Edits to a nanobody modelled against an SRCR domain-containing protein

The target, an SRCR domain-containing protein from Episquamata (possibly one domain of it), had this sequence: MGPQKLFRWMLLIHAALLQESGIVDIVMLLNGWNRCVGRLEVYYRGIWGTVCDDYFNPINAHVACNQLACGNATKVVGWAYFGQGSGNISLDDVKCTGNEPTIWDCVHAGWFNHDCGHNEDVGVICSGNISLNIYI

The starting binder, a nanobody, had this sequence: DVQLVESGGGLVQPGGSLRLSCAASGDTVTNYAMGWYRQAPGKQRELVATIYGAGGIDYADSVKGRFTISRDNAKNTVYLQMNSLRPEDTAVYYCNAIAASVGKNRPDYWGQGTLVTVSS

The predicted pose of the binder on its target:
């Protein structure tokens, strides 16, 4: 699927919620050795931000890994293991049940509500991409 | 628990260089944010440089371009290469390890310090 088709599809899903901003909400793992490992960042309503490591647990990490199609979480790392991000810290006190389709559907402290610095940016190590295993 | 032993301090003239070493034992340095701090007489301890678990690096503004932090994982050792030394760099230098765990209650560990004196 090309980037323009993906952008239009996600726009239809979010249009009622985001007032035709054209914003695509995504999650990413950055500064790891592949797309399934790294510092957890979210792109929400045009704003990139990291996730604080306060009380971030393996259940939360499983939701993030599943959202990325990266299997299950194998490890959660804190204290900016994958380096400090910059700008906003989007989520803190995330409490997932494990069935949420996205990390921001979990209970949390509210967008951009935190008592953290970027030295507390959480990282996630996923088991890997199921589609990568299939293609090998 | 990790134990940290610094070495490499000494007396050096302004403009000179020193390399500090921090040998770690008891655990692997990549499980920690490894840092160098310094404390001059009568001053608060200040952060100099950090190397994070996956290898990201931060420096204090006062040392950027002059100091280099590095890590040798095979030797379980962190280094601070200090170039273009100035009298204001005179301090006791401490190695620090902060666990790369999640949450607010992280254990941290300190070495005993090594003295660096920069004077003519």
């Amino acid at each position: 699927m090309g980037p323009q088709k993906l952008f239009r599809w996600m726009l239809l899903i979010h249009a009622a919620l985001l007032q035709e901003s054209g914003i695509v909400d995504i999650v990413m793992l950055l500064n790891g050795w592949n797309r399934c490992v790294g510092r957890l960042e979210v792109y929400y309503r045009g704003i990139w931000g990291t996730v604080c490591d306060d009380y971030f647990n393996p259940i939360n990490a499983h939701v993030a890994c599943n959202q990325l199609a990266c299997g299950n979480a194998t490890k959660v790392v804190g204290w900016a293991y994958f380096g400090q991000g910059s700008g906003n810290i989007s989520l803190d006190d995330v409490k997932c049940t494990g069935n949420e389709p996205t990390i921001w559907d979990c209970v949390h402290a509210g967008w951009f509500n935190h008592d953290c610095g970027h030295n507390e940016d959480v990282g996630v190590i996923c088991s890997g991409n199921i589609s990568l295993n299939i293609y090998i | 628990d990790v134990q940290l032993v610094e070495s490499g301090g000494g007396l050096v003239q302004p403009g000179g260089s020193l390399r500090l070493s921090c040998a770690a034992s008891g655990d692997t340095v990549t499980n920690y944010a490894m840092g160098w701090y310094r404390q001059a007489p009568g001053k608060q301890r200040e952060l100099v440089a950090t190397i994070y678990g996956a290898g990201g690096i931060d420096y204090a503004d006062s040392v950027k371009g002059r100091f280099t932090i590095s890590r040798d994982n095979a030797k379980n050792t962190v280094y601070l290469q200090m170039n273009s030394l100035r009298p204001e760099d005179t301090a006791v230098y401490y190695c620090n390890a902060i666990a790369a765990s999640v949450g607010k209650n992280r254990p941290d560990y300190w070495g005993q310090g090594t003295l660096v004196t920069v004077s003519s």

The site comprised a target strand, Lys75 to Val77, and nearby loops bearing aromatic residues (Tyr55, Trp79, Tyr81, Phe82), acidic residues (Asp53, Asp54, Asp115, Glu120) and Gln84. The binder's CDR2 lay along target residues 80 to 84, while its CDR3 covered the strand, Trp79 and the acidic patch. Numbering was sequential along each chain and followed no antibody scheme.

All structures and outcomes here were computed, and none was measured experimentally. Each trial was made on, and compared with, the best design so far, called the baseline.

The first trial put serine in place of Ala99 in CDR3, and the variant was predicted to bind less strongly than the baseline. Both residues only grazed the target's Trp79, so the contacts did not explain the loss. A hydroxyl may have suited the loop's own packing less well than a plain methyl group.

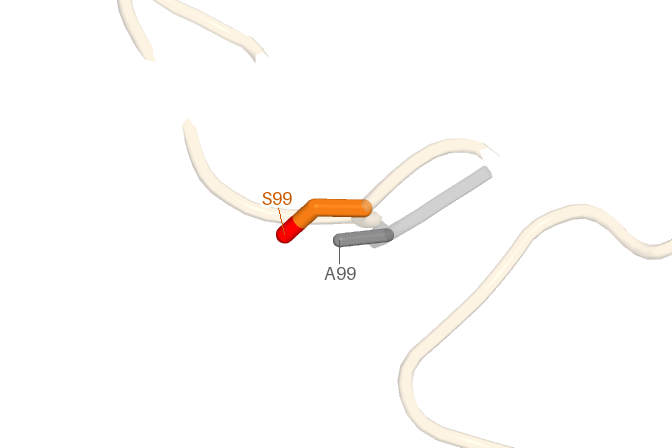
Serine in place of Ala99, with the old side chain gray and the new one orange; target residues, blue in these close-ups, were too distant to be drawn here. The close-ups each come from a single predicted structure, whose polar contacts are dashed; some don't hold up in repeat predictions, and the text doesn't count them.

Tyrosine in place of Ala54, in CDR2, left predicted affinity about unchanged. Alanine had packed against the target's Tyr81 and Phe82 and formed a main-chain hydrogen bond with Tyr81. Tyrosine kept these and also reached the target's Asn31, Gly32 and Trp33. The ring evidently had room, but the wider contact brought no clear benefit, and alanine stayed.

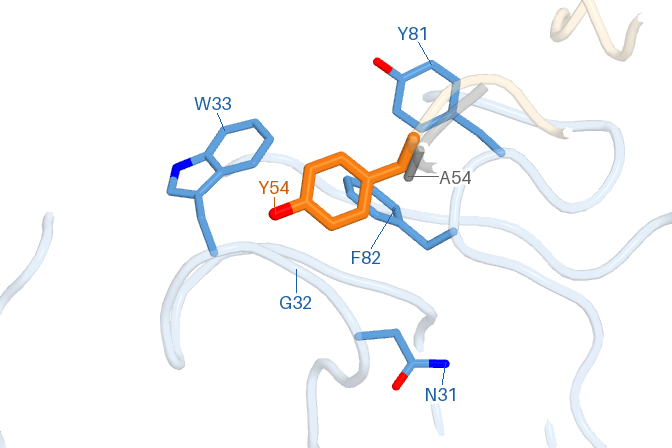
Tyrosine in place of Ala54, with target Asn31, Gly32, Trp33, Tyr81 and Phe82.

With alanine in place of Gly56, also in CDR2, the modelled interaction was strengthened. Glycine had made no consistent contact, whereas alanine brushed the target's Asn31, Phe82 and Gly83. Its methyl group may have filled a little space or reduced the loop's flexibility. This variant became the baseline.

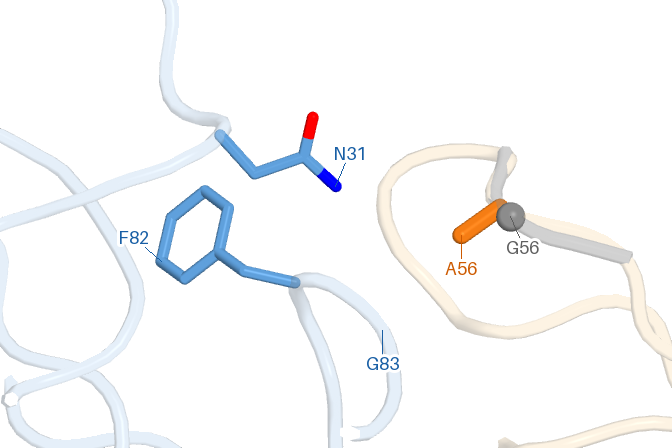
Alanine in place of Gly56, with target Asn31, Phe82 and Gly83.

The next trial combined valine in place of Thr30 (CDR1), tyrosine in place of Gly53 (CDR2), and isoleucine in place of Ala99 and arginine in place of Val102 (CDR3). Predicted recognition was far poorer, and no reliable complex was obtained. Thr30 and Gly53 had lightly touched the target's Tyr81, and Ala99 its Trp79, while Val102 had packed against its Asp53 and Val76. Larger side chains may have crowded the interface, but no single edit could be blamed.

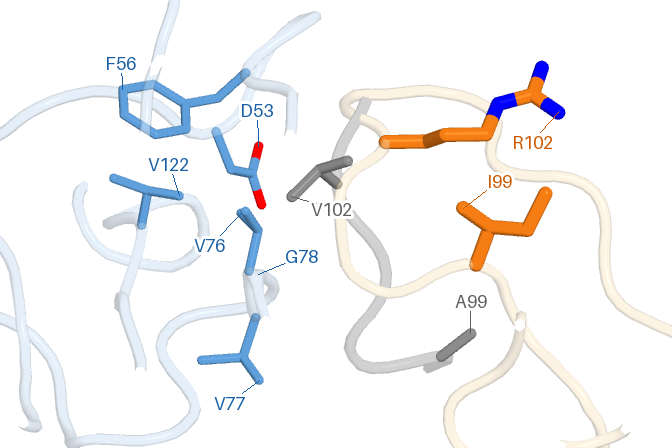
Arginine in place of Val102 and isoleucine in place of Ala99, with target Asp53, Phe56, Val76, Val77, Gly78 and Val122.

Tyrosine in place of Ser101, in CDR3, was flagged for a predicted loss of affinity. Serine had skimmed the target's Asp53, Gly78 and Trp79, and tyrosine kept only the light contact with Gly78. The rigid ring perhaps fitted this spot poorly.

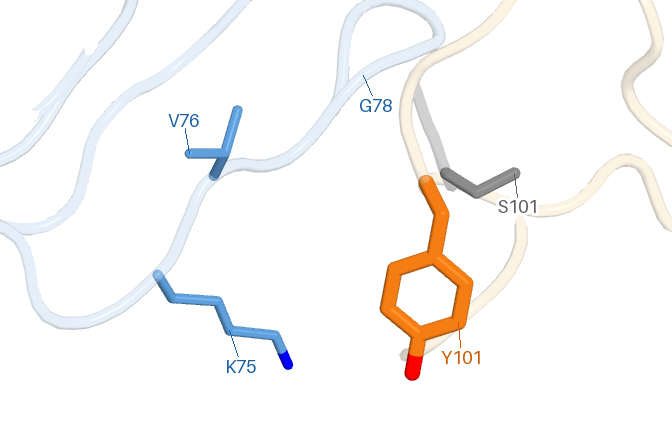
Tyrosine in place of Ser101, with target Lys75, Val76 and Gly78.

Modelling indicated that leucine in place of Ser101 left the interface about as strong as before. Leucine retained serine's light contacts with the target's Asp53, Gly78 and Trp79. The hydroxyl thus seemed dispensable, and the trouble with tyrosine more likely lay in its size or shape. Serine remained in the baseline.

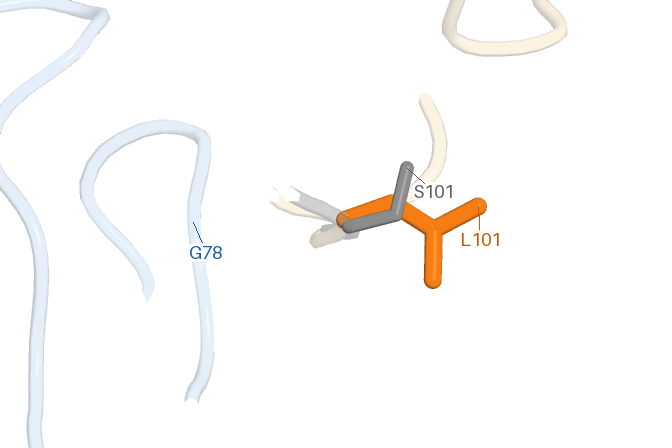
Leucine in place of Ser101, with target Gly78.

Another variant carried valine in place of both Gly53 and Ala99, aspartate in place of Val102 and tyrosine in place of Arg106. It was predicted to bind far less strongly and could not be placed on the target with confidence. The binder's Arg106 had formed a salt bridge with the target's Asp53 and lain against Trp79. Removing that positive charge while adding a negative one near Asp53 was plausibly unfavorable, although the valines may also have contributed.

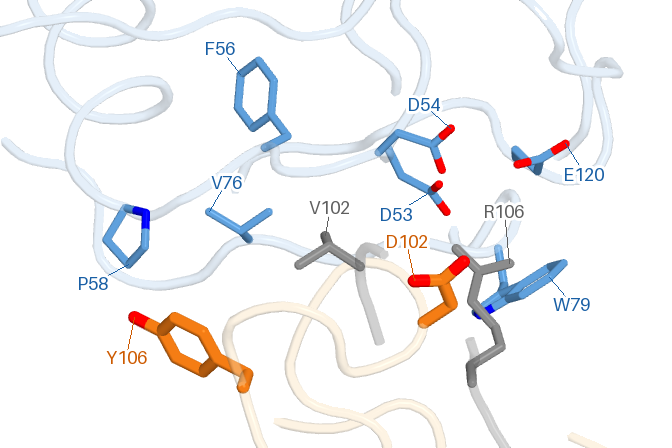
Aspartate in place of Val102 and tyrosine in place of Arg106, with target Asp53, Asp54, Phe56, Pro58, Val76, Trp79 and Glu120.

Phenylalanine in place of Tyr52, in CDR2, had little effect on computed affinity. Tyrosine had packed against the target's Ala80, Tyr81, Gly83 and Gln84 and hydrogen-bonded to Gln84. Phenylalanine lost that bond but still rested on Ala80 and Gln84, suggesting that the ring mattered more than the hydroxyl. Tyrosine was retained.

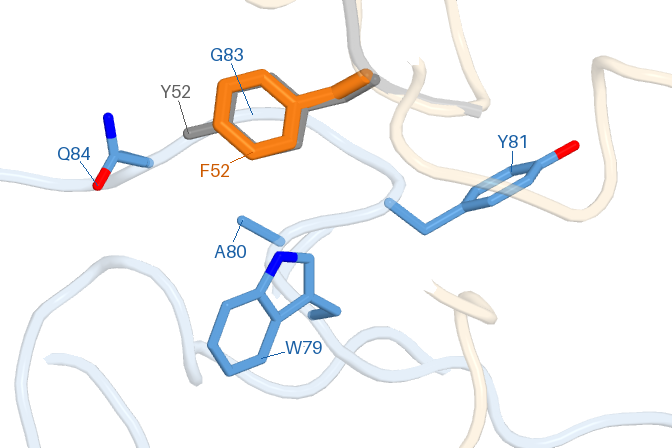
Phenylalanine in place of Tyr52, with target Trp79, Ala80, Tyr81, Gly83 and Gln84.

Serine in place of Thr28 (CDR1) was then tried together with valine in place of Ser101, proline in place of Val102 and arginine in place of Gly103 (CDR3). The predicted interaction was strengthened. Position 28 made no steady contact either way, Val101 kept serine's light contacts, and Pro102 packed against the target's Asp53 and Val76 as valine had. Arg103 gave up glycine's main-chain hydrogen bond to the target's Asp53 and only grazed Asp53 and Asp54. Proline may have stiffened the loop, and arginine may have complemented the acidic patch, but neither was tested alone. All four edits entered the baseline.

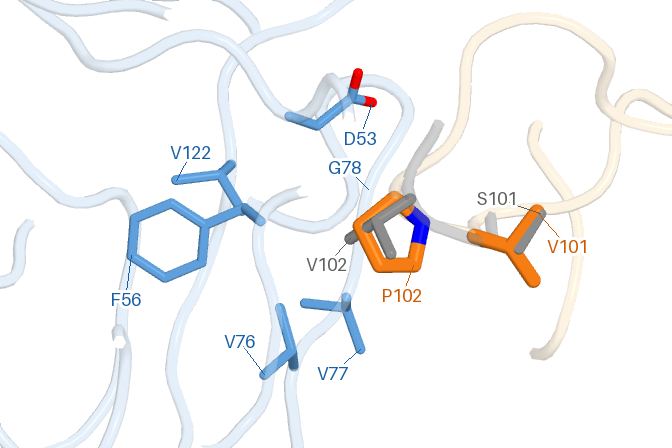
Proline in place of Val102 and valine in place of Ser101, with target Asp53, Phe56, Val76, Val77, Gly78 and Val122.

With proline in place of Ala99, modelled recognition was poorer. The faint contact with the target's Trp79 persisted and offered no explanation. Proline restricts the backbone and lacks an amide hydrogen, so this result, like that for serine, suggested an effect within CDR3 itself.

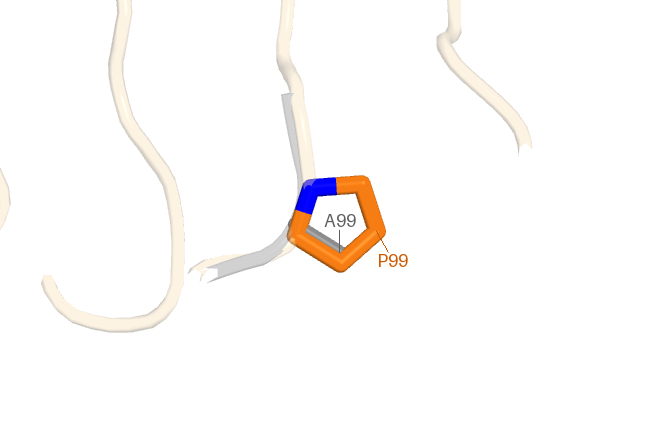
Proline in place of Ala99, with no target residue near enough to be drawn.

Tyrosine in place of Lys104, in CDR3, brought a predicted drop in affinity. Lysine had packed against the target's Asp54 and Tyr55 and formed salt bridges with Asp54 and Asp115; tyrosine kept only the packing on Tyr55. The binder's Arg103 now packed against and paired with Asp54 and gained a main-chain hydrogen bond to Asp53, but this apparently did not make up for the lost lysine.

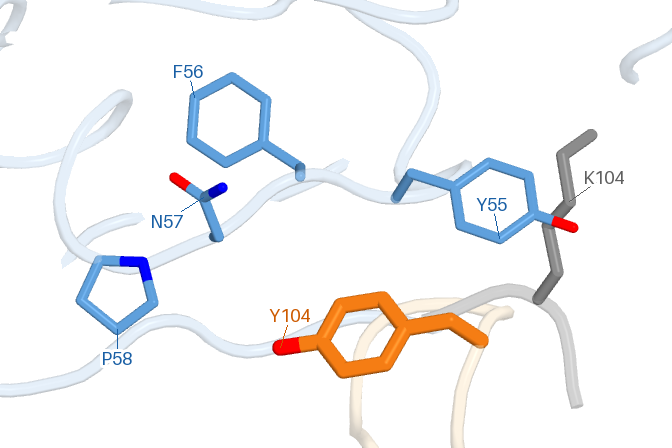
Tyrosine in place of Lys104, with the old binder laid onto the new pose and target Tyr55, Phe56, Asn57 and Pro58.

According to the model, asparagine in place of Pro102 greatly weakened the interface. Asparagine still touched the target's Val76 and gained a hydrogen bond to the backbone of its Phe56, but lost the packing against Asp53. Since both valine and proline had served here, the position probably preferred a compact nonpolar side chain, and the new bond may not have repaid the cost of burying an amide.

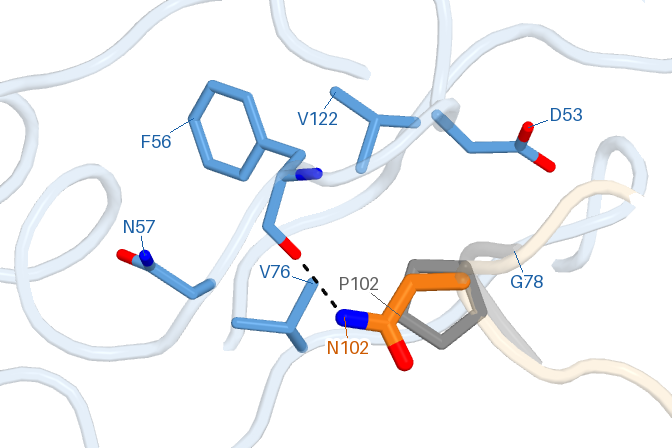
Asparagine in place of Pro102, with target Asp53, Phe56, Asn57, Val76, Gly78 and Val122.

The variant with glutamate in place of Asp108, in CDR3, was predicted to bind more strongly than the baseline. Neither residue made lasting contact with the target, and the charge was unchanged, so any benefit was presumably indirect, perhaps through loop shape. The edit was carried forward.

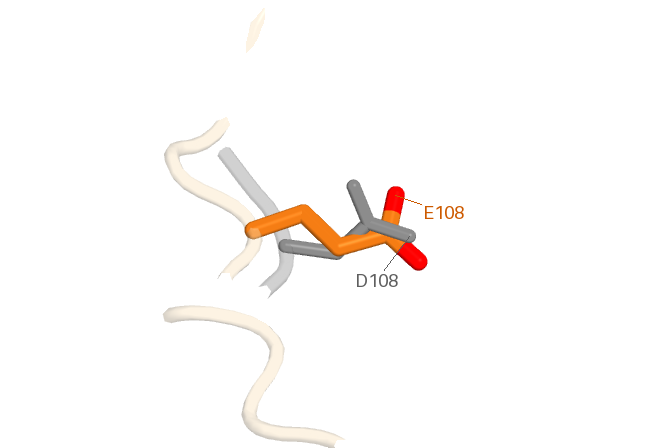
Glutamate in place of Asp108, with no target residue near enough to be drawn.

Serine in place of Ile98, in CDR3, lowered predicted affinity sharply. Both residues lay against the target's Trp79, and the binder's Tyr52 gained packing on Gly83. A small polar side chain, however, offers an indole ring much less nonpolar surface than isoleucine does, which probably accounted for the loss.

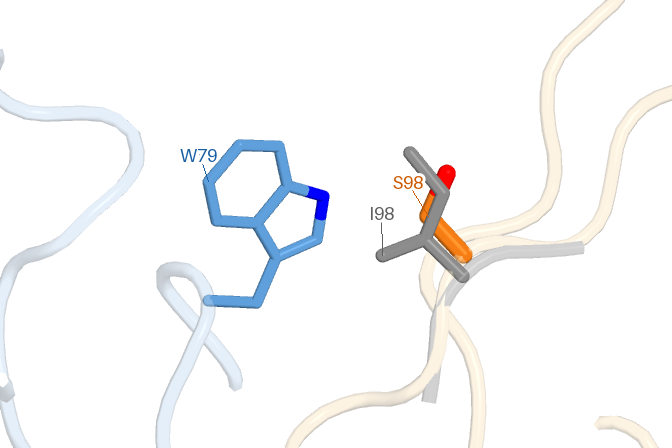
Serine in place of Ile98, with target Trp79.

Threonine in place of both Ala56 and Asp58 (CDR2) was combined with arginine in place of both Pro102 and Lys104 (CDR3). The computed interaction was greatly weakened, and no dependable binding pose emerged. In the baseline, Ala56 had grazed the target's Gly83, Asp58 had hydrogen-bonded to Gln84, Pro102 had packed against Asp53 and Val76, and Lys104 had paired with Asp54 and Asp115. Arginine at 102 fitted the pattern of poor results with polar residues there, but its effect was not isolated.

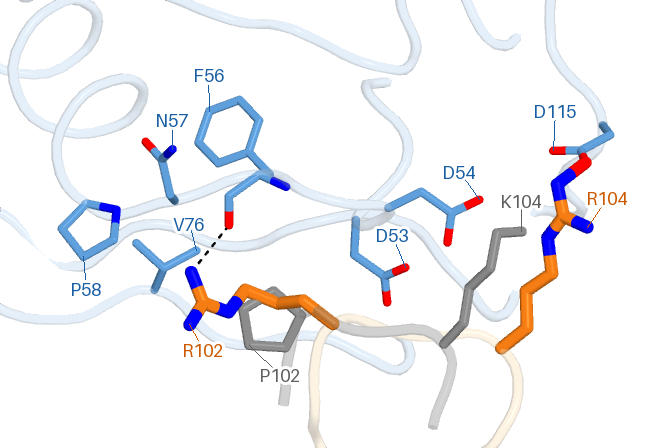
Arginine in place of Pro102 and of Lys104, with target Asp53, Asp54, Phe56, Asn57, Pro58, Val76 and Asp115.

The best design overall was the baseline established by glutamate in place of Asp108. It differed from the start at Ser28, Ala56, Val101, Pro102, Arg103 and Glu108, and was predicted to bind far better, with a confidently modelled interface.

Its sequence was: DVQLVESGGGLVQPGGSLRLSCAASGDSVTNYAMGWYRQAPGKQRELVATIYGAGAIDYADSVKGRFTISRDNAKNTVYLQMNSLRPEDTAVYYCNAIAAVPRKNRPEYWGQGTLVTVSS

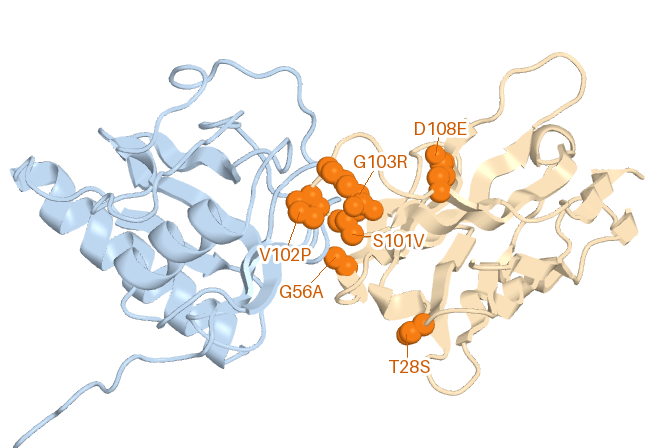
The final complex, with the target pale blue, the binder pale orange and the side chains that differed from the start as orange spheres.

Overall, the predictions favored a binder with nonpolar side chains over the target's Trp79 and Val76 and positive charges facing its aspartates. In CDR3, this meant a sizeable hydrophobic residue at 98, compact proline or valine at 102, and lysine at 104 for the target's Asp54 and Asp115. The binder's Arg106 bridged to Asp53 and Ala100 bonded to the backbone of Gly78, though neither was varied alone. In CDR2, the predictions favored alanine at 56 and accepted either aromatic ring tried at 52, while Ala54 held the backbone of the target's Tyr81 and Asp58 bonded to its Gln84. Glutamate was preferred to aspartate at 108 for reasons the contacts did not reveal. The predictions argued against serine at 98, serine or proline at 99, tyrosine at 101 or 104, and asparagine at 102; charged residues at 102 and larger ones at binder position 53 were suspect, having appeared only in combinations that fared badly.